The target is a DUF1508 domain-containing protein from Pseudomonadaceae.

Target sequence: MSGWFELKKSSSGTWRVRLKTAEATLLDKGQFDDRAAAEASIALFRENCVHPERYVRRIDSSGKNYFKLRSANRDIITKSHLYDSEPTLDKAIETIMRVGTTQLIKEA

Starting nanobody, numbered sequentially along the chain: QVQLQESGGGLVQAGGSLRLSCAASGNTSSIDEMGWYRQAPGKEREFVAGIDSKGTSYADSVKGRFTISRDNAKNTVYLQMNSLKPEDTAVYYCAADIDLEERLYWGQGTQVTVSS

The two are predicted to dock like this:
Amino acid sequence: MSGWFELKKSSSGTWRVRLKTAEATLLDKGQFDDRAAAEASIALFRENCVHPERYVRRIDSSGKNYFKLRSANRDIITKSHLYDSEPTLDKAIETIMRVGTTQLIKEA
Amino acid sequence: QVQLQESGGGLVQAGGSLRLSCAASGNTSSIDEMGWYRQAPGKEREFVAGIDSKGTSYADSVKGRFTISRDNAKNTVYLQMNSLKPEDTAVYYCAADIDLEERLYWGQGTQVTVSS
Repeated sequence: MSGWFELKKSSSGTWRVRLKTAEATLLDKGQFDDRAAAEASIALFRENCVHPERYVRRIDSSGKNYFKLRSANRDIITKSHLYDSEPTLDKAIETIMRVGTTQLIKEA
Repeated sequence: QVQLQESGGGLVQAGGSLRLSCAASGNTSSIDEMGWYRQAPGKEREFVAGIDSKGTSYADSVKGRFTISRDNAKNTVYLQMNSLKPEDTAVYYCAADIDLEERLYWGQGTQVTVSS
């Protein structure tokens, strides 16, 4: 399985970052002021996504599953989409840990 | 949205104690974790202590000296700081982590000064 980051400039001029595989979008972050900020967010994500202890599994007020990814200093790097079950969340984390350091960046 | 209100800072001699309080108001049912961070002049903000439904956590530099606790009836989190050292001098900030929001909510901060 391979993954890549997708950078996209919106019509409003802000930038969006997605982490994708052929099967899923695993990360979807906007709204960065410029491309450099979007690329910095990718670099920060790569540094953190390989550390299993930095994923904190949570259940929101509606009962849906998500994770938060934290730095060593407990800054929030990102929070995931909502997942319907713990197994689907766990598989997403497993996939992210495998592909999240990808150096492939595609412009959409 | 959540508002955080800190109190309890002040000047204390080394070896002394202070107790900080952080009262949360607004949409408090969405709060996932609350905690304390601190920032000394010219330094980056650092994590001090956190509390959520699963328990407490502490930075290594404060373990055994600081205790975080919570009074759910008052929506208030406390930081009991014992055996204070001059190195603990900083502005202490309360923070709340809200479900699905990527940023932390912050209080205004309260100054703690530990004189030698």

All structures and binding outcomes here are computed predictions, not experimental measurements.

## Variant 1

With D32V/D99P/L100G, predicted affinity falls sharply. In the starting design, the first incumbent, CDR1 Asp32 forms salt bridges with target Arg58 and Lys68. In CDR3, Asp99 hydrogen-bonds to target Tyr66, and Leu100 rests against target Tyr66 and Leu82. The variant cannot be placed reliably, and lost charge, lost packing or a loop reshaped by proline and glycine could each be responsible.

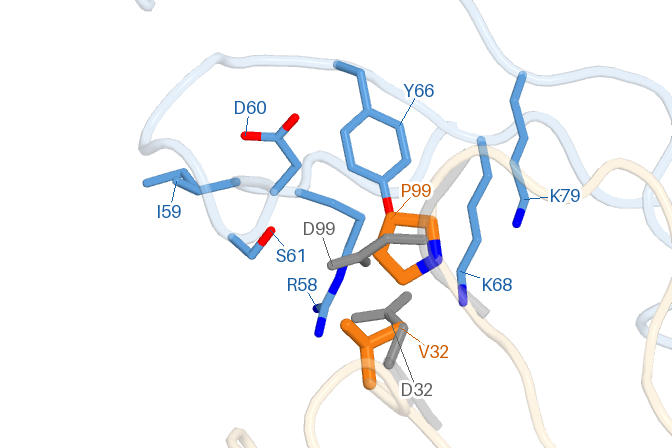
D99P and D32V overlaid on the incumbent's pose, with old side chains gray, new ones orange and target residues, including Arg58, Tyr66 and Lys68, blue. In every panel, a dashed line is a polar contact in that particular model; only those that persist from model to model count as bonds in the text.

## Variant 2

D32M/E33Y is strongly disfavored by the calculation. The incumbent's Glu33 pairs with target Lys68, Arg70 and Arg74, so together with Asp32 it faces a broad positive patch. Methionine and tyrosine offer bulk but no charge, which may be why no dependable complex emerges.

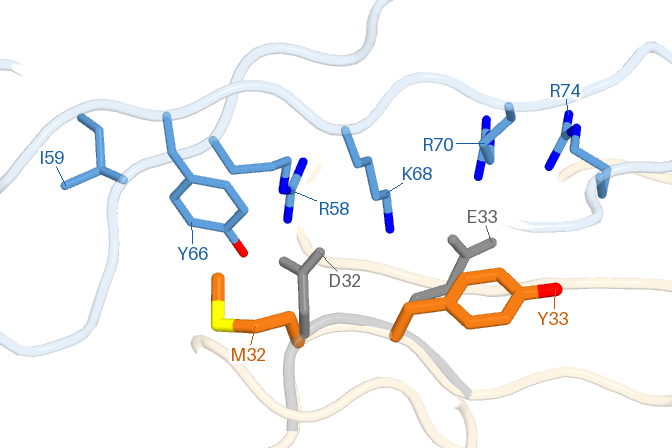
E33Y and D32M on the incumbent's pose, beside target Arg58, Lys68, Arg70 and Arg74.

## Variant 3

D52N/K54R/I98R ranks far below the incumbent. In CDR2, Asp52 normally forms a salt bridge with target Arg58, while Lys54 sits near that same positive charge. Binder Ile98 hydrogen-bonds through its backbone to target Lys79. The variant's placement is uncertain, but removing an acid and adding a base plausibly suits this cationic surface poorly.

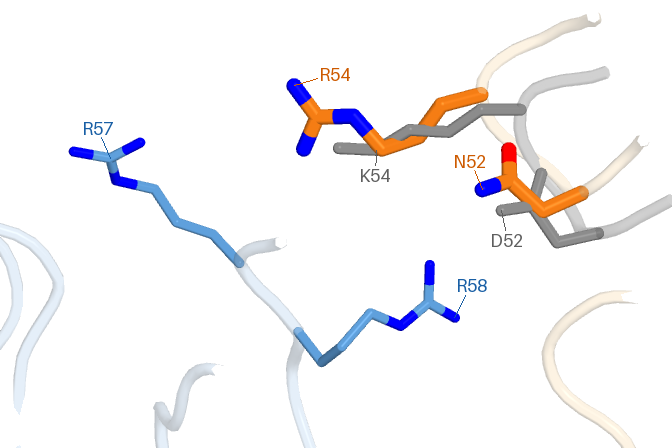
K54R and D52N near target Arg57 and Arg58.

## Variant 4

E33W/L100W underperforms by a wide margin in silico. Tryptophan cannot reproduce the salt bridges of binder Glu33, and it may be too large for the spot that binder Leu100 fills against target Tyr66 and Leu82. There is no trustworthy pose to distinguish these explanations.

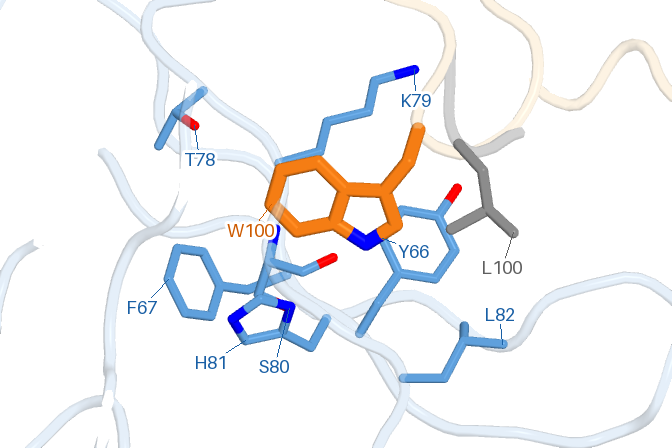
L100W superimposed on the incumbent's pose, near target Tyr66, Lys79 and Leu82.

## Variant 5

Predicted affinity decreases steeply with D32I/D97N. The incumbent's Asp97, in CDR3, bridges target Lys68 and Lys79. Asparagine keeps its approximate shape without its charge, and isoleucine removes the binder's acid at 32, another partner of target Lys68. The binding mode becomes unclear, consistent with a need for negative charge here.

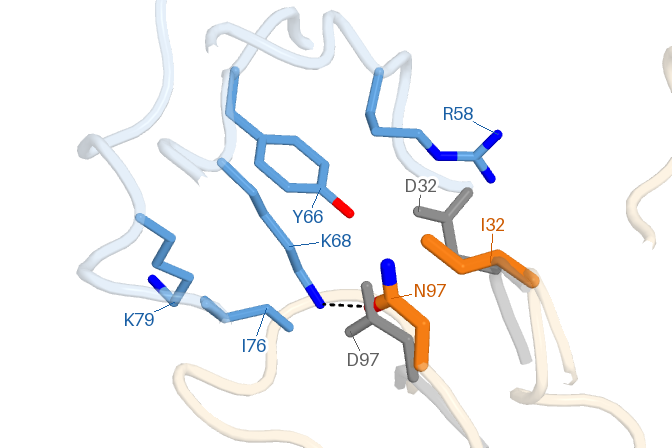
D32I and D97N with target Arg58, Lys68 and Lys79.

## Variant 6

S29D/D32L/S53G ranks much lower than the incumbent. Binder Ser29 has no persistent target contact and Ser53 only grazes target Arg58, so the lost salt bridges of Asp32 are the likeliest cause, although that change is not isolated. Even with a new acid nearby at 29, the nanobody finds no convincing position.

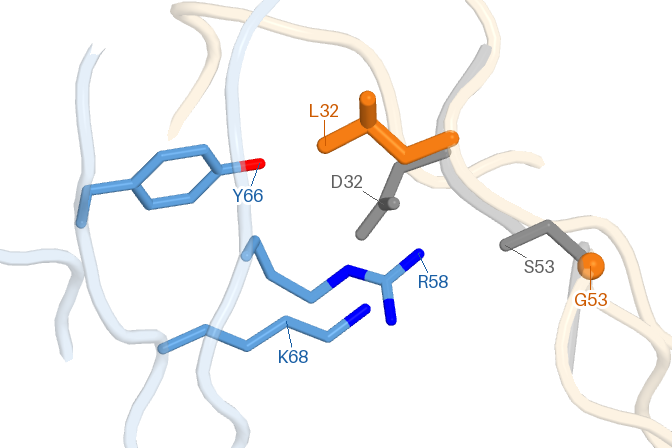
D32L and S53G mapped onto the incumbent's pose, next to target Arg58, Tyr66 and Lys68.

## Variant 7

The calculation heavily disfavors D32L/E33Q. Glutamine preserves the length of binder Glu33 and can still hydrogen-bond, yet the complex is poorly defined. Neither CDR1 position can now form a salt bridge with the target's arginines or Lys68, suggesting that size and polarity are not enough for this pair.

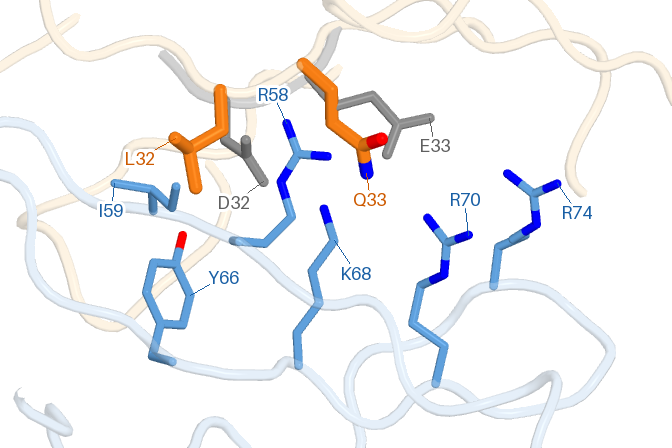
E33Q and D32L laid over the incumbent's pose, facing target Arg58, Lys68, Arg70 and Arg74.

## Variant 8

D97G/I98V brings a large fall in predicted affinity. Valine could in principle keep the backbone hydrogen bond from binder residue 98 to target Lys79. Glycine at 97, however, gives up the salt bridges to target Lys68 and Lys79 and may loosen CDR3, making it the more probable reason that no clear pose remains.

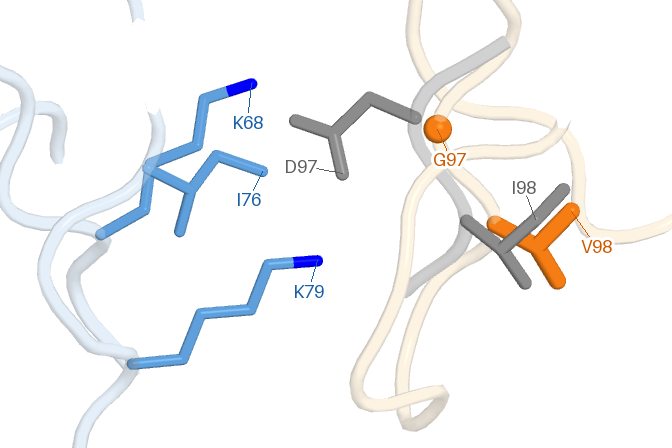
D97G and I98V on the incumbent's pose, with target Lys68, Ile76 and Lys79.

## Variant 9

With I98L/D99M, predicted affinity rises, and both substitutions carry forward into a new incumbent. Binder Leu98 keeps the backbone hydrogen bond to target Lys79. Met99 loses the aspartate's hydrogen bond to target Tyr66 but still lies against target Asp60.

That neighbor is an acid on an otherwise largely basic surface, so a neutral, flexible methionine may relieve local repulsion while preserving contact. The leucine could also contribute, since the two changes arrive together.

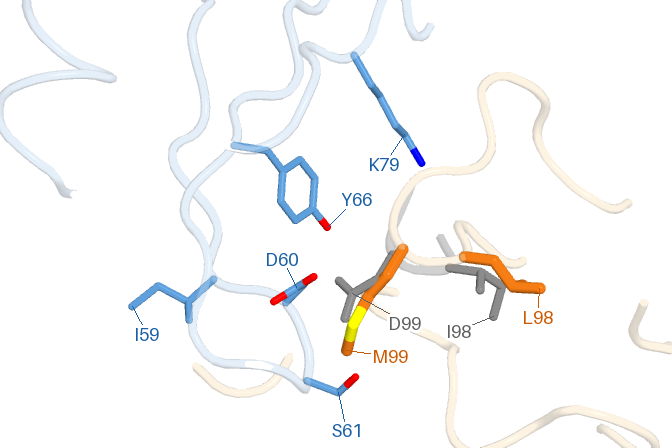
D99M and I98L beside target Asp60, Ser61, Tyr66 and Lys79.

## Variant 10

D97E/L104A greatly underperforms the new incumbent in silico. Glutamate retains the charge of binder Asp97 but adds a methylene, possibly misaligning it with target Lys68 and Lys79. Alanine removes most of the side chain that binder Leu104 sets against target Ile76. Either change might account for the lack of a reliable complex.

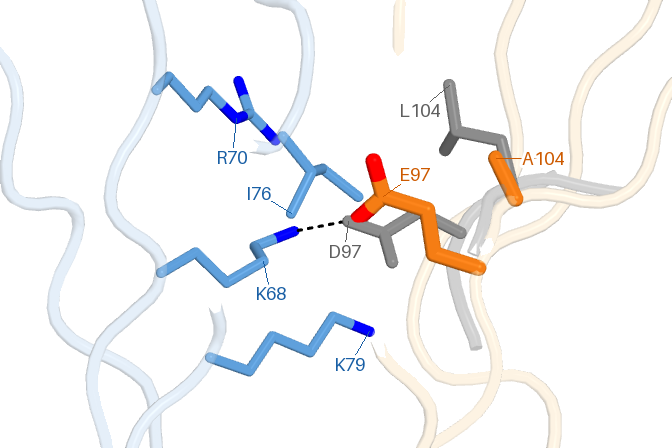
D97E and L104A near target Lys68, Ile76 and Lys79.

## Variant 11

K54R/D97E also ranks far lower. Both substitutions conserve charge, with binder residue 54 still positive like nearby target Arg58, yet the docking is uncertain. A second loss involving Glu97 suggests that target Lys68 and Lys79 are better matched by the shorter aspartate, though D97E has a companion substitution in both cases.

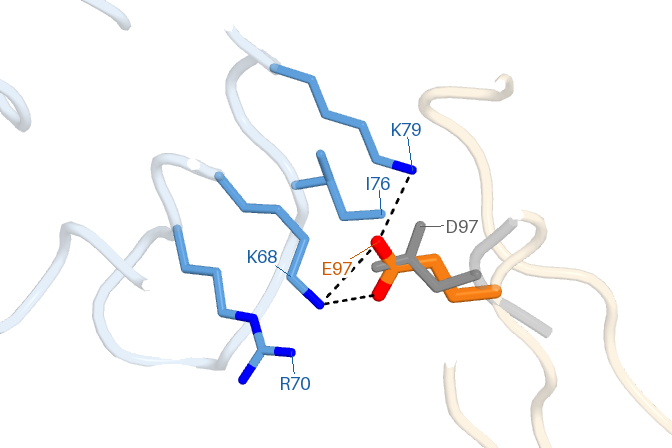
D97E among target Lys68, Arg70, Ile76 and Lys79.

## Variant 12

Predicted affinity falls a long way with K54Q/E102K. Glutamine at binder position 54 should ease repulsion from target Arg58, so suspicion rests on the charge reversal. The incumbent's Glu102 hydrogen-bonds to target Thr78 and the backbone of Lys79. A lysine side chain cannot accept hydrogen bonds and would bring positive charge toward target lysines, although no credible pose shows where it goes.

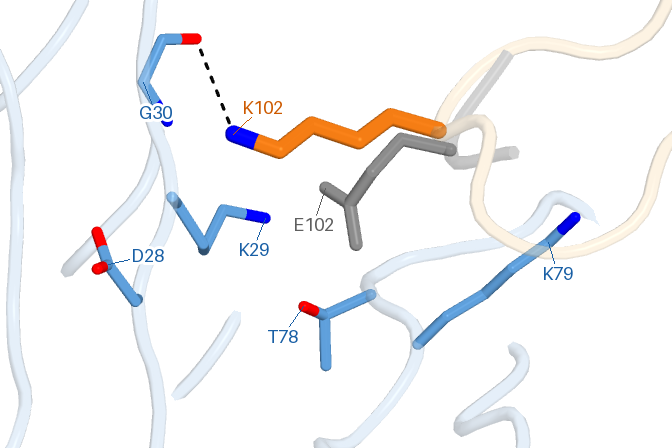
E102K with target Lys29, Thr78 and Lys79.

## Variant 13

S57A/D97G is markedly disfavored by the calculation. Alanine lacks the hydroxyl through which binder Ser57 hydrogen-bonds to target Arg74, and glycine again deletes the Asp97 salt bridges. The binding geometry is unresolved, as in variant 8, adding to the evidence that the binder depends on Asp97 while leaving the serine's importance open.

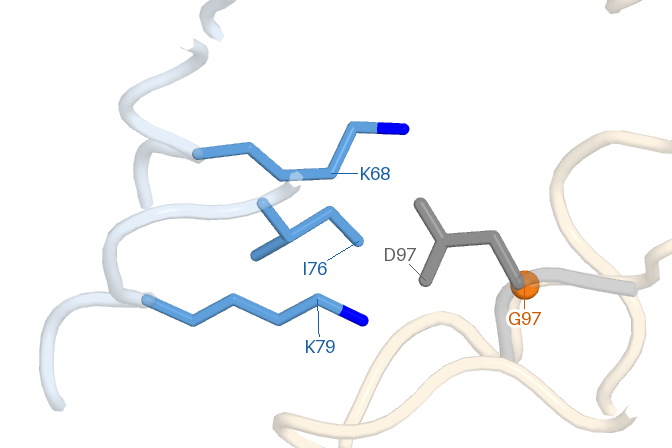
D97G overlaid on the incumbent's pose, near target Lys68, Ile76 and Lys79.

## Variant 14

D52Y/S57R/L104A produces a large decrease in predicted affinity. The binder gives up the Asp52 salt bridge to target Arg58 and the Leu104 contact with target Ile76. It also puts an arginine where Ser57 meets target Arg74, inviting crowding and repulsion. No well-defined complex results, and the cost cannot be assigned to one substitution.

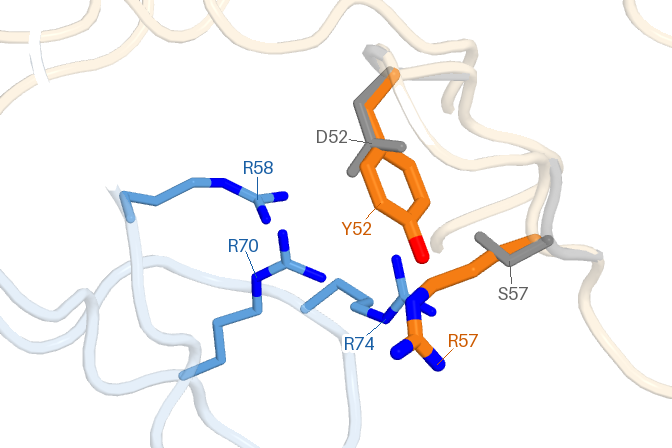
S57R and D52Y on the incumbent's pose, beside target Arg58, Arg70 and Arg74.

## Variant 15

D32E/T56A/E101A outperforms the incumbent by a wide margin in silico, and all three substitutions carry forward. Binder Glu32 keeps the packing against target Arg58 and the salt bridges to Arg58 and Lys68, and it adds a hydrogen bond to target Tyr66, presumably through its longer reach. Binder position 56 makes no lasting contact as either threonine or alanine. At 101, where the contact runs through the backbone, alanine bonds to target Lys68 whereas glutamate bonded to Lys79.

Other contacts shift too. The backbone bond of binder Leu98 likewise moves from target Lys79 to Lys68. Binder Asp97 trades its salt bridge with target Lys79 for one with Arg58 and settles against Lys68, while binder Glu33 loses its bridge to Lys68. The gain may reflect this reseating of CDR3 as well as the new hydrogen bond, and no single substitution can be credited.

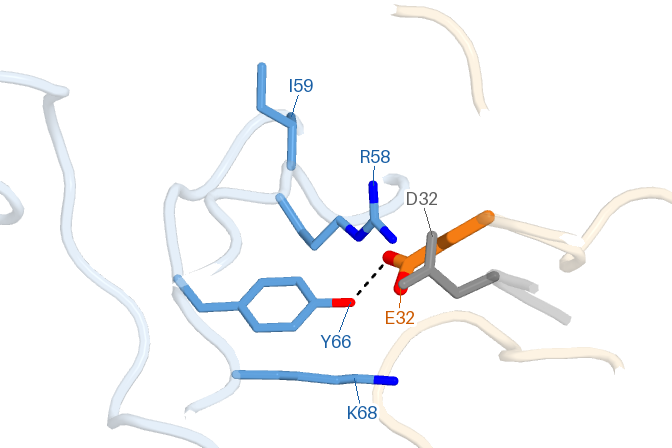
D32E with target Arg58, Ile59, Tyr66 and Lys68.

## Variant 16

A101W/E102Y ranks far below the updated incumbent. There, binder Glu102 lies along target Lys79 and forms a salt bridge with it, which tyrosine cannot do. Tryptophan at 101 may also obstruct the backbone's close approach to target Lys68. Both readings are tentative because the variant has no dependable pose.

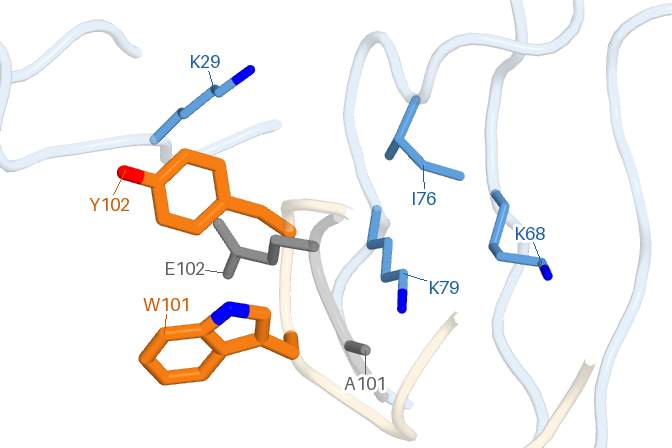
E102Y and A101W near target Lys29, Lys68 and Lys79.

## Variant 17

With E33W/D97Y, predicted affinity decreases sharply. The incumbent's Glu33 pairs with target Arg58, Arg70 and Arg74, and its Asp97 with target Arg58 and Lys68. Aromatic rings can interact favorably with cations, but here they apparently cannot stand in for the two carboxylates, and the nanobody is not placed with any certainty.

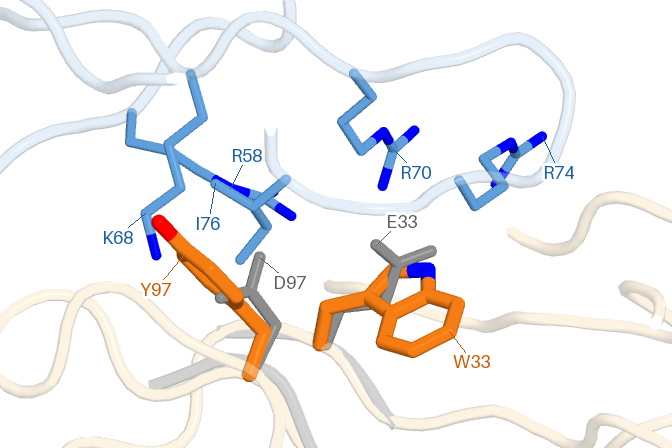
D97Y and E33W superimposed on the incumbent's pose, among target Arg58, Lys68, Arg70 and Arg74.

## What the predictions favor

The best design is variant 15, which carries D32E/T56A/I98L/D99M/E101A. It ranks far higher than the starting nanobody, and its interface is predicted with confidence.

Final sequence: QVQLQESGGGLVQAGGSLRLSCAASGNTSSIEEMGWYRQAPGKEREFVAGIDSKGASYADSVKGRFTISRDNAKNTVYLQMNSLKPEDTAVYYCAADLMLAERLYWGQGTQVTVSS

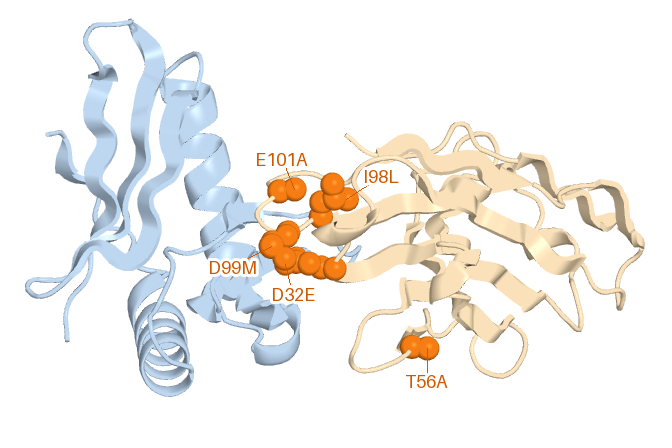
The whole final complex, with the target pale blue, the binder pale orange and side chains that differ from the start as orange spheres.

The predictions favor a binder that presents well-placed acids to target Arg58, Lys68, Arg70, Arg74 and Lys79. Binder Glu32, Glu33, Asp52, Asp97 and Glu102 supply them. Length appears to matter along with charge, since the best design has glutamate at 32 but keeps aspartate at 97.

Elsewhere, uncharged side chains are favored. Binder Met99 lies against target Asp60 and Ser61, Leu100 against target Asp60 and Tyr66, and Leu104 against target Ile76. Binder positions 98, 100 and 101 make backbone hydrogen bonds to the target strand bearing Tyr66 and Lys68, with alanine sufficient at 101. The binder's Ser57 and framework Tyr37, Arg45 and Phe47 hold the target loop at Asn73 and Arg74, though those framework positions are untested.

The calculations argue against neutralizing or reversing the acids that face basic residues, replacing them with aromatics, or adding positive charge at the interface. Because every variant combines substitutions, these preferences for individual positions remain inferences.